The target is the Mu-like prophage protein gp16 from Moraxella.

Target sequence: MTTKEKRTLIAKIHIAQKDLCMDDATYRDVLIRVTGKNSCKDMTLNELKKVIQDFKRLGFKVKQSWQKVTPKHGRKPTTTPDREAMLSKIEAMLTDMNLHWHYAHGMAKNMFGVDMVHWLDAQKMYKVVQALAVYQKRHANSQTAK

Starting binder sequence: DEDYDEDIVEIVESIFKKLKEAIKKKDDEKVIKALFKKLIRLIISGPSDVVVEMLGENEEVFDLFDDYFESSEN

Predicted structure:
Amino acid sequence: MTTKEKRTLIAKIHIAQKDLCMDDATYRDVLIRVTGKNSCKDMTLNELKKVIQDFKRLGFKVKQSWQKVTPKHGRKPTTTPDREAMLSKIEAMLTDMNLHWHYAHGMAKNMFGVDMVHWLDAQKMYKVVQALAVYQKRHANSQTAK
Amino acid sequence: DEDYDEDIVEIVESIFKKLKEAIKKKDDEKVIKALFKKLIRLIISGPSDVVVEMLGENEEVFDLFDDYFESSEN
């Protein structure tokens, strides 16, 4: 019943809600303020576009990086600001050891059964940072061993 | 140069397959919820435009996705 264009816009709106860490009440208030409607199901294409523009004003950014040049070590995951510093540490260590981000995702899977390292809570992510730092030190010592 | 996002596309396709199987089996809500939580986290942290495109192409999965968001607080 819905067109692909409408489905794509609705999907973006739901994703933007989660990306902005917006609870349901705040989400519904934005929809009502922008369109007078509390759900995307009855919105026109223009109303859906207005909601997306308002989410962009609130800080939502379209992520297009997979269609651009792939970094040598893979694409750095995005996360909430409170965990960004740990991801930056992981990135620095992966780059130093010439390892792909797949290695960090593998650590998350092996240590906690989580497919992606950036899906870990802050405590578990810190454990990955510590483990990777130990590996980095051991790797450096192996290069200089007698 | 290789496209390192290929693993993400494979994960998304696997999730879509499992969602379709869950509909067919009439699996409990918890299975469907877990699959969507995994999908949403992947989208937020990764190539959201490609996964949004895949959702737009697949009306059956999109309907479940939309229902998930509409039912969680109502």

All structures and binding changes described here are computed predictions, not laboratory measurements.

Round 1 makes three substitutions in the binder: I43->G, V52->A and D66->Y. I43, in the second helix, packs on target I15; V52, in the third, on target T8, A11 and K12; and D66, in the fourth, hydrogen-bonds to target H14. The result is a predicted gain, and the variant becomes the incumbent. G43 only grazes I15, A52 keeps A11 and K12, and Y66 packs on target I10 and K41 while hydrogen-bonding to target S39 and the K41 backbone. The binder shifts, bringing its I40 and V51 onto I15 and its D49 into a salt bridge with K12. Smaller side chains may let the helices settle while tyrosine extends their reach, but the effects cannot be separated.

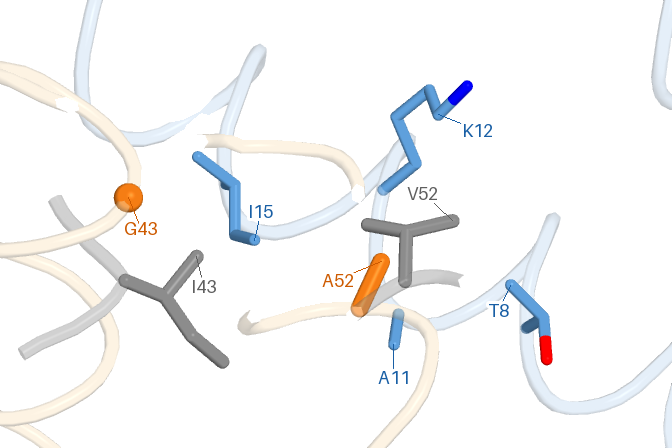
V52->A and I43->G beside target T8, A11, K12 and I15, with old side chains gray, new ones orange and target residues blue. Here and below, any dashes link polar atoms that lie close in one sampled model; the text follows the consensus of the predictions, so the two can differ.

Round 2 tries D1->G at the binder's N-terminus, which has no steady contact with the target. Predicted binding is essentially unchanged, and the incumbent stays. Although the pose moves, glycine finds no partner either, as suits a position outside the interface.

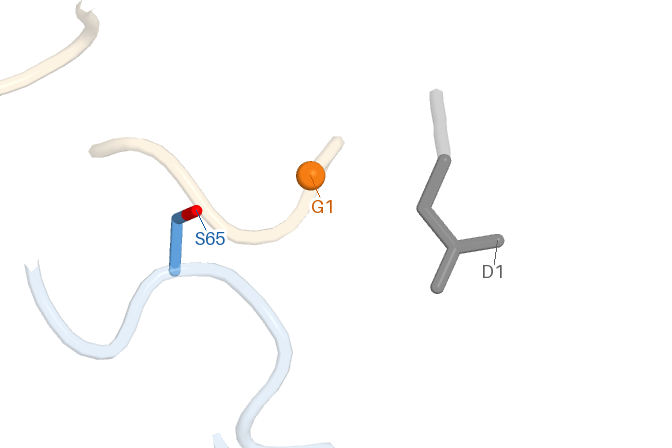
D1->G with target S65, the old binder overlaid on the new pose.

Round 3 combines D49->E, E59->W and E70->Y. D49 pairs with target K12, and E59 rests on target R7. E70, in the fourth helix, forms a salt bridge with target R28 and hydrogen bonds with target H14, Y27, S39 and C40. A large predicted loss follows, and the variant is dropped. It has no reliable pose from which to read contacts. Replacing the well-connected E70 carboxylate with a bulky ring is a plausible cause, though not an isolated one.

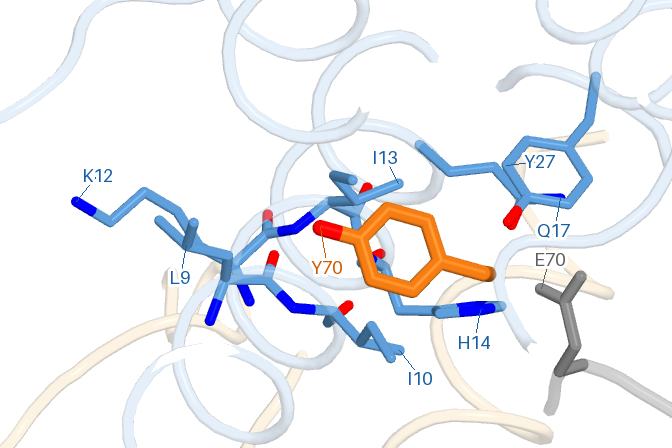
E70->Y overlaid on the earlier pose, with target I10, H14, Q17 and Y27 among the residues drawn.

Round 4 brings E10->L, I11->V and E59->Q. The first two sit in the binder's first helix without lasting target contacts, while E59, early in the fourth, lies against target R7. The predicted loss is large, with no dependable placement of the binder, so the incumbent stands. Removing a negative charge beside an arginine may matter, as may disturbing the binder's own fold.

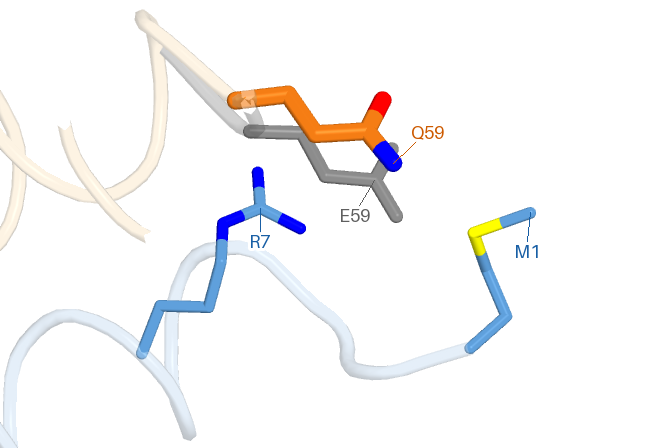
E59->Q overlaid on the earlier pose, with target M1 and R7.

Round 5 tests I40->D, at a second-helix position that packs on target I15 and K18. This gives a predicted loss and is not kept. D40 hydrogen-bonds to target H14 instead, and in the shifted pose binder E70 loses H14 and binder F69 leaves K18. A short, charged side chain is probably a poor cover for I15 and the hydrocarbon stem of K18.

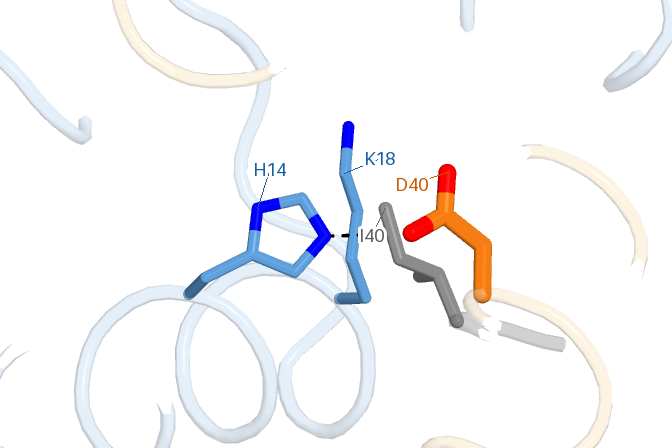
I40->D with target H14 and K18, the old binder overlaid on the new pose.

Round 6 introduces I44->Y, D49->Q and L55->V. I44, late in the second helix, lies on target K18 and D19; in the third helix, D49 pairs with target K12 and L55 touches target A11. The set is discarded after a predicted loss. Y44 reaches target I15, K18 and W119, Q49 has a hydrogen bond to K12 in place of the salt bridge, and V55 keeps A11. Binder I40 and V51 lose their packing, so the large ring may be displacing useful neighbors.

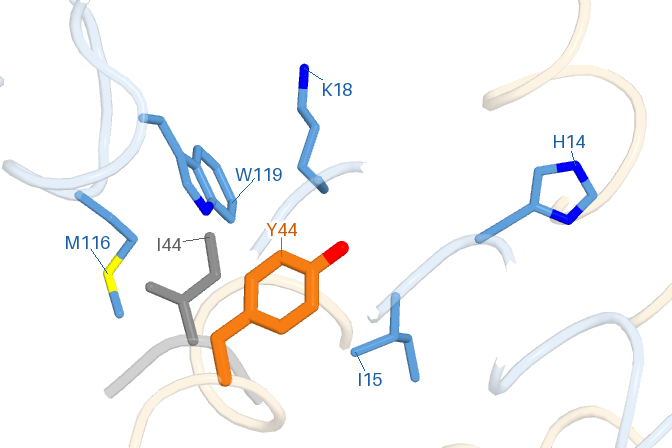
I44->Y with target H14, I15, K18, M116 and W119, the old binder overlaid on the new pose.

In round 7 the substitutions are A52->M, E57->Q and Y66->S. A52 sits against target A11 and K12, E57 forms a salt bridge with target K4, and Y66 spans target I10, S39 and K41. Together they bring a predicted loss, leaving the incumbent in place. M52 lies on K12 and I15, Q57 touches K4 without the charge pairing, and S66 only brushes target H14 and K41. Added bulk, a missing charge and a missing ring could each contribute.

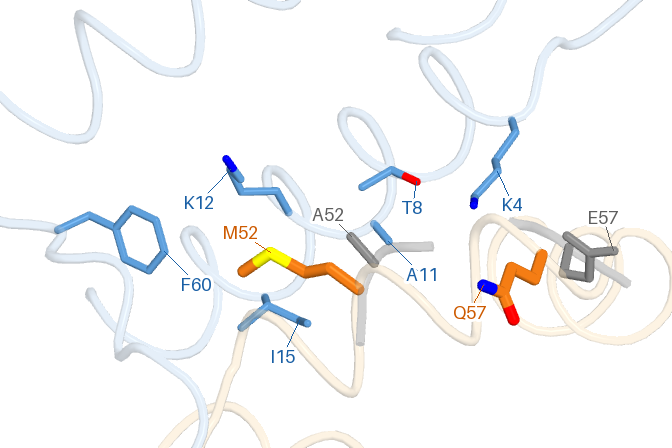
A52->M and E57->Q with target K4, T8, A11, K12, I15 and F60.

Round 8 applies D49->N, F62->W and F69->Y. D49 is the partner of target K12; in the fourth helix, F62 packs on target R7 and I10, and F69 on target H14 and K18. The variant suffers a large predicted loss and is set aside. N49 hydrogen-bonds to K12, and both rings keep their partners, W62 adding target A11. However, the binder shifts, breaking the bonds from its E53 to target K4 and from its G56 backbone to R7. The enlarged rings may pry it out of position.

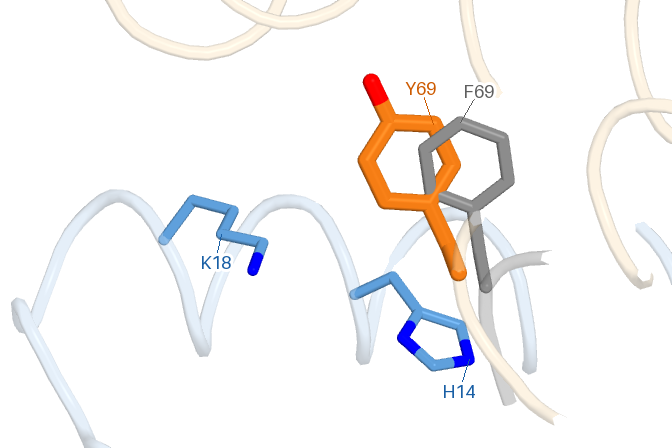
F69->Y with target H14 and K18.

Round 9 changes only E70->Q, at the glutamate that pairs with target R28 and hydrogen-bonds around target H14, Y27, S39 and C40. The outcome is a large predicted loss, and E70 stays. No convincing pose emerges. Glutamine is nearly the same size but neutral, which suggests that this site needs the carboxylate and fits the loss seen when tyrosine was there.

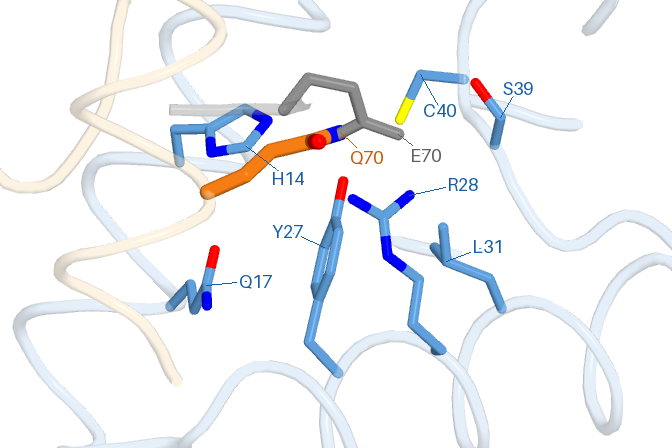
E70->Q overlaid on the earlier pose, with target H14, Y27, R28, S39 and C40 among the residues drawn.

Round 10 tries F69->A, removing the fourth-helix ring that lies on target H14 and K18. It yields a predicted gain and becomes the incumbent. A69 still touches H14, and binder Y66 now packs there too. In the shifted pose, binder K38 meets target W119 and the I44 backbone bonds to target K63, although E70 gives up its bonds to target S39 and C40. A small side chain probably lets the helix seat better around H14.

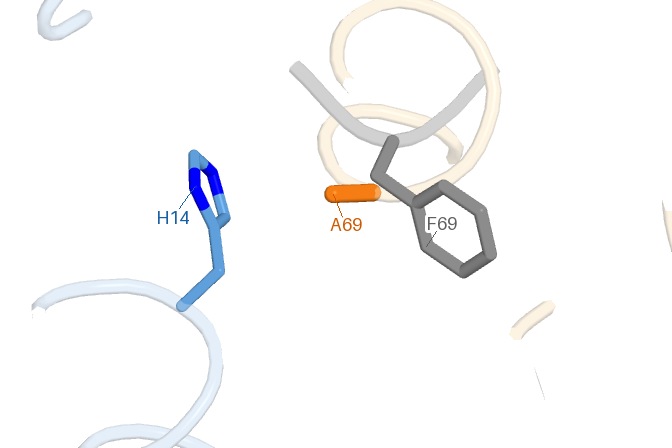
F69->A with target H14, the old binder overlaid on the new pose.

Round 11 tests S45->R at the end of the second helix, where serine only skims target R75 and H118. A large predicted loss rules it out for this incumbent. The binder has no well-defined pose, so contacts offer no explanation. A long, positive side chain may be hard to accommodate near a basic surface in this particular arrangement.

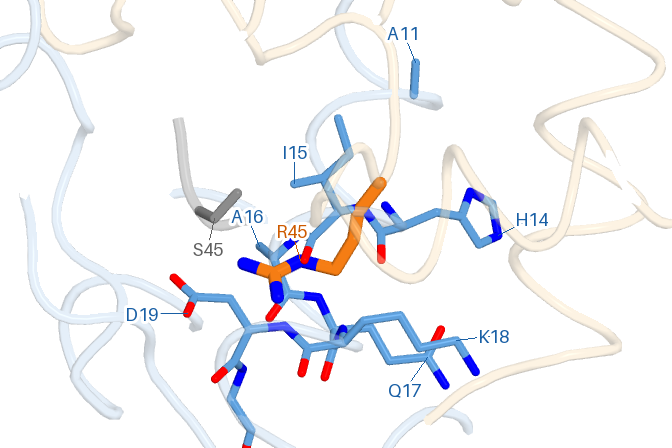
S45->R overlaid on the earlier pose, with target H14, I15, K18 and D19 among the residues drawn.

Round 12 groups I32->K, G43->A and D49->E. In this incumbent neither I32, in the second helix, nor D49 holds a steady target contact, and G43 grazes target I15. The prediction is about level, and nothing is carried forward. K32 remains uninvolved, A43 packs on I15 and E49 pairs with target K12, while binder A52 leaves target A11. These small exchanges may simply cancel.

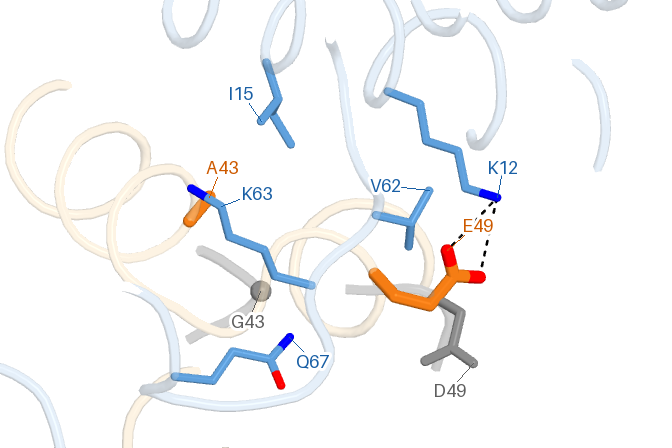
D49->E and G43->A with target K12, I15, V62, K63 and Q67.

Round 13 makes I44->V, S45->R and S48->P. I44 packs on target K18 and D19 and bonds through its backbone to target K63, S45 skims target R75 and H118, and S48, at the start of the third helix, lightly touches target I15 and K63. A predicted gain makes this the incumbent. V44 keeps K18 and D19, R45 has no steady partner, and P48 packs on target F60 and K63. Proline suits the first turn of a helix and offers F60 a nonpolar surface. Since R45 alone gave a large predicted loss, V44, P48 or both probably make it tolerable.

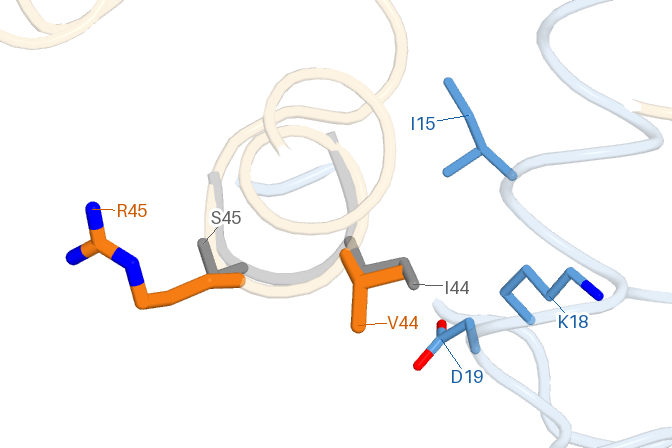
I44->V and S45->R with target I15, K18 and D19, the old binder overlaid on the new pose.

Round 14 combines D5->Y, K33->D and D49->E. D5, in the binder's N-terminal loop, touches target W66; K33, in the second helix, makes no lasting contact; and D49 again pairs with target K12. The variant shows a predicted loss and is dropped. Y5 stays on W66, D33 remains free, and E49 lies on target V62 without the salt bridge, while binder E53 leaves target T8. The broken pairing may contribute, but E49 reached K12 in round 12, so glutamate is not inherently unsuitable.

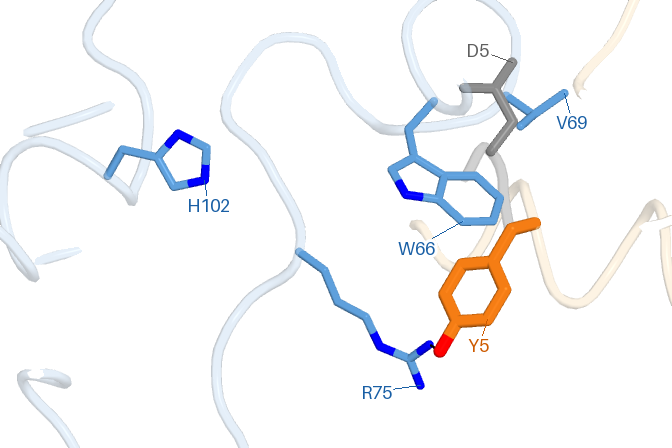
D5->Y with target W66, V69, R75 and H102.

Round 15 tries E73->M in the binder's C-terminal tail, where the glutamate has no steady partner. The incumbent is retained after a predicted loss. M73 packs on target H14, Q17, D24 and Y27, and the pose shifts. The added contacts do not explain the result, though methionine may be a poor match for this largely polar patch next to binder E70.

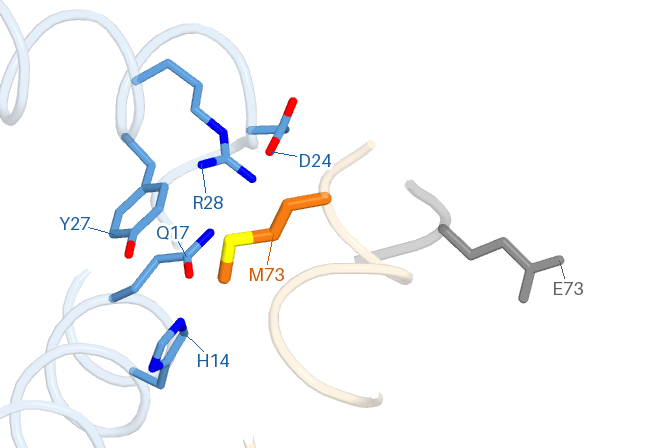
E73->M with target H14, Q17, D24, Y27 and R28, the old binder overlaid on the new pose.

Round 16 tests P47->Q in the loop between the second and third helices, where proline just brushes target Q64. The predicted loss is large, so P47 stays. Q47 only grazes target W66, but the binder moves and its distant Y66 lets go of target K41. The proline's rigidity probably helps position the helices, which would make it important despite so little direct contact.

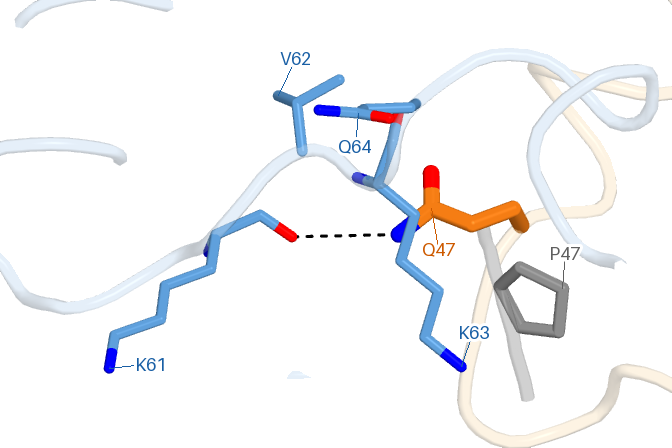
P47->Q with target K61, V62, K63 and Q64.

Round 17 introduces E53->K, F62->Y and A69->L. E53, in the third helix, pairs with target K4 and touches target T8; F62 lies on target R7 and I10; and A69 sits against target H14. This comes out as a predicted loss and is not adopted. K53 has no salt bridge and hardly meets T8. Y62 and L69 keep their partners, but binder F65 and Y66 come off H14. Charge reversal beside K4 and renewed bulk at 69 are both plausible causes.

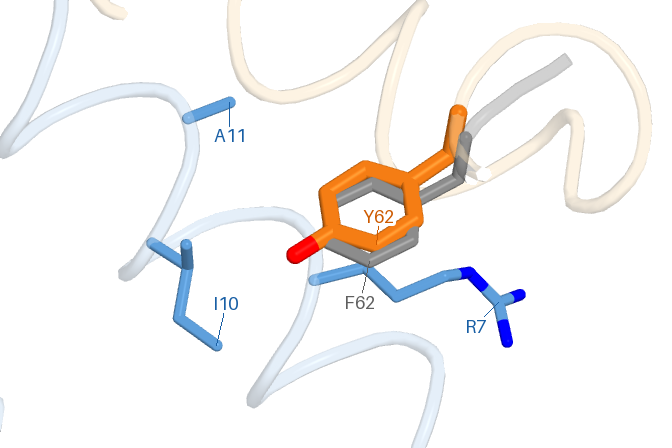
F62->Y with target R7, I10 and A11, the old binder overlaid on the new pose.

Round 18 makes E6->K in the first helix, where the glutamate faintly touches target W66. There is no appreciable predicted change, and the incumbent stands. K6 holds no steady contact, and a shift brings binder I8 onto W66. Charge seems to matter little at this peripheral position.

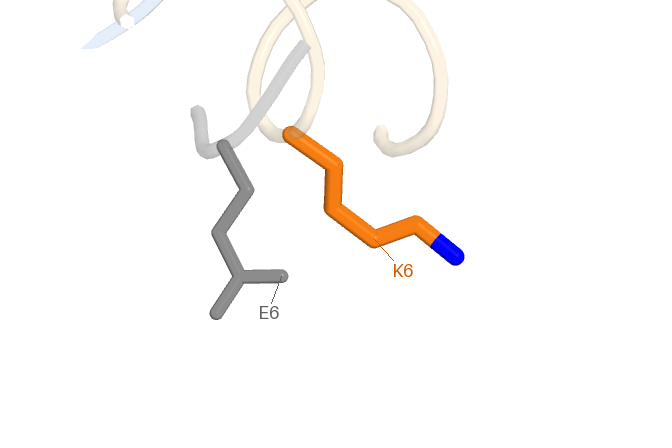
E6->K, the old binder overlaid on the new pose, with no target residue close enough to draw.

Round 19 applies I32->K, E53->D and E73->M. I32 and E73 have no lasting target contacts, while E53 pairs with target K4 and packs on target T8. The variant is rejected with a predicted loss. K32 stays free, M73 again lies on target H14, Q17, D24 and Y27, and D53 scarcely reaches K4 or T8. Aspartate looks too short for the salt bridge, but M73 gave a predicted loss by itself and could account for this one.

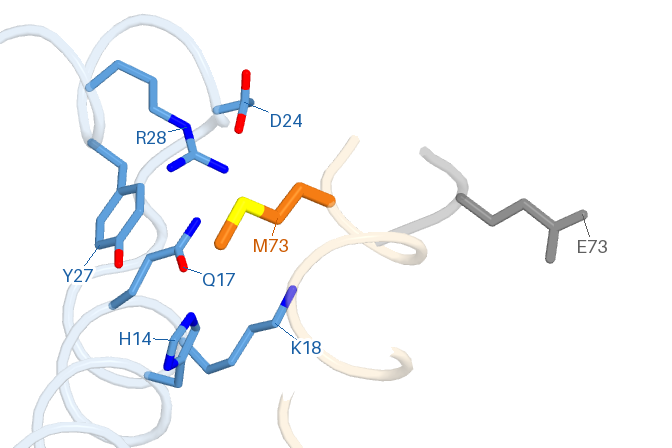
E73->M with target H14, Q17, K18, D24, Y27 and R28, the old binder overlaid on the new pose.

The best design overall is the round 13 incumbent, carrying I43->G, I44->V, S45->R, S48->P, V52->A, D66->Y and F69->A. It has a confidently modelled interface and a large predicted gain over the start.

Final binder sequence: DEDYDEDIVEIVESIFKKLKEAIKKKDDEKVIKALFKKLIRLGVRGPPDVVAEMLGENEEVFDLFYDYAESSEN

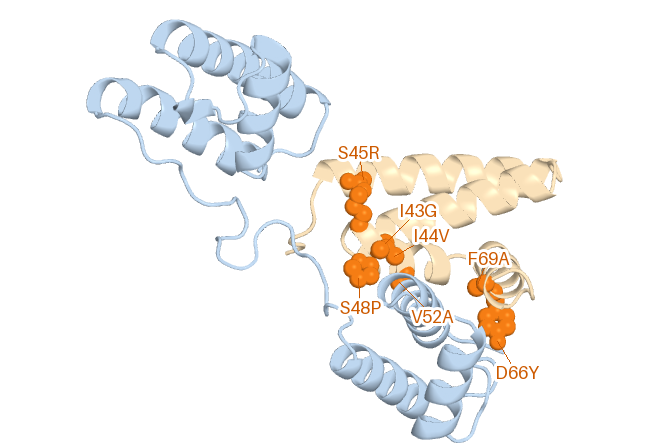
The final complex, with the target pale blue, the binder pale orange and side chains that differ from the start as orange spheres.

The predictions favor a binder that covers the target helix from K4 to D19 with nonpolar side chains and meets the surrounding basic residues with acids. Binder I40 and V44 cover target K18, V51 covers I15, and A52, L55, F62 and F65 gather around R7, I10, A11 and H14. Y66 links I10 and H14 to the target's K41 loop, and P48 meets target F60 and K63. The clearest requirement is the negative charge of binder E70, facing target R28 and H14. Binder E53 and E57 pair with target K4, D49 pairs with K12 and E59 lies on R7, although these were only varied alongside other substitutions.

The favored pattern also has an alanine at binder position 69 and a proline at 47, with support from combined substitutions for small side chains at 43 and 52. The predictions argue against neutralizing E70, putting an acid at 40, placing methionine at 73, or adding R45 without the accompanying changes at 44 and 48. Larger side chains at 44, 52 and 62 appear only in variants with predicted losses, and extra contacts alone are no assurance of a predicted gain.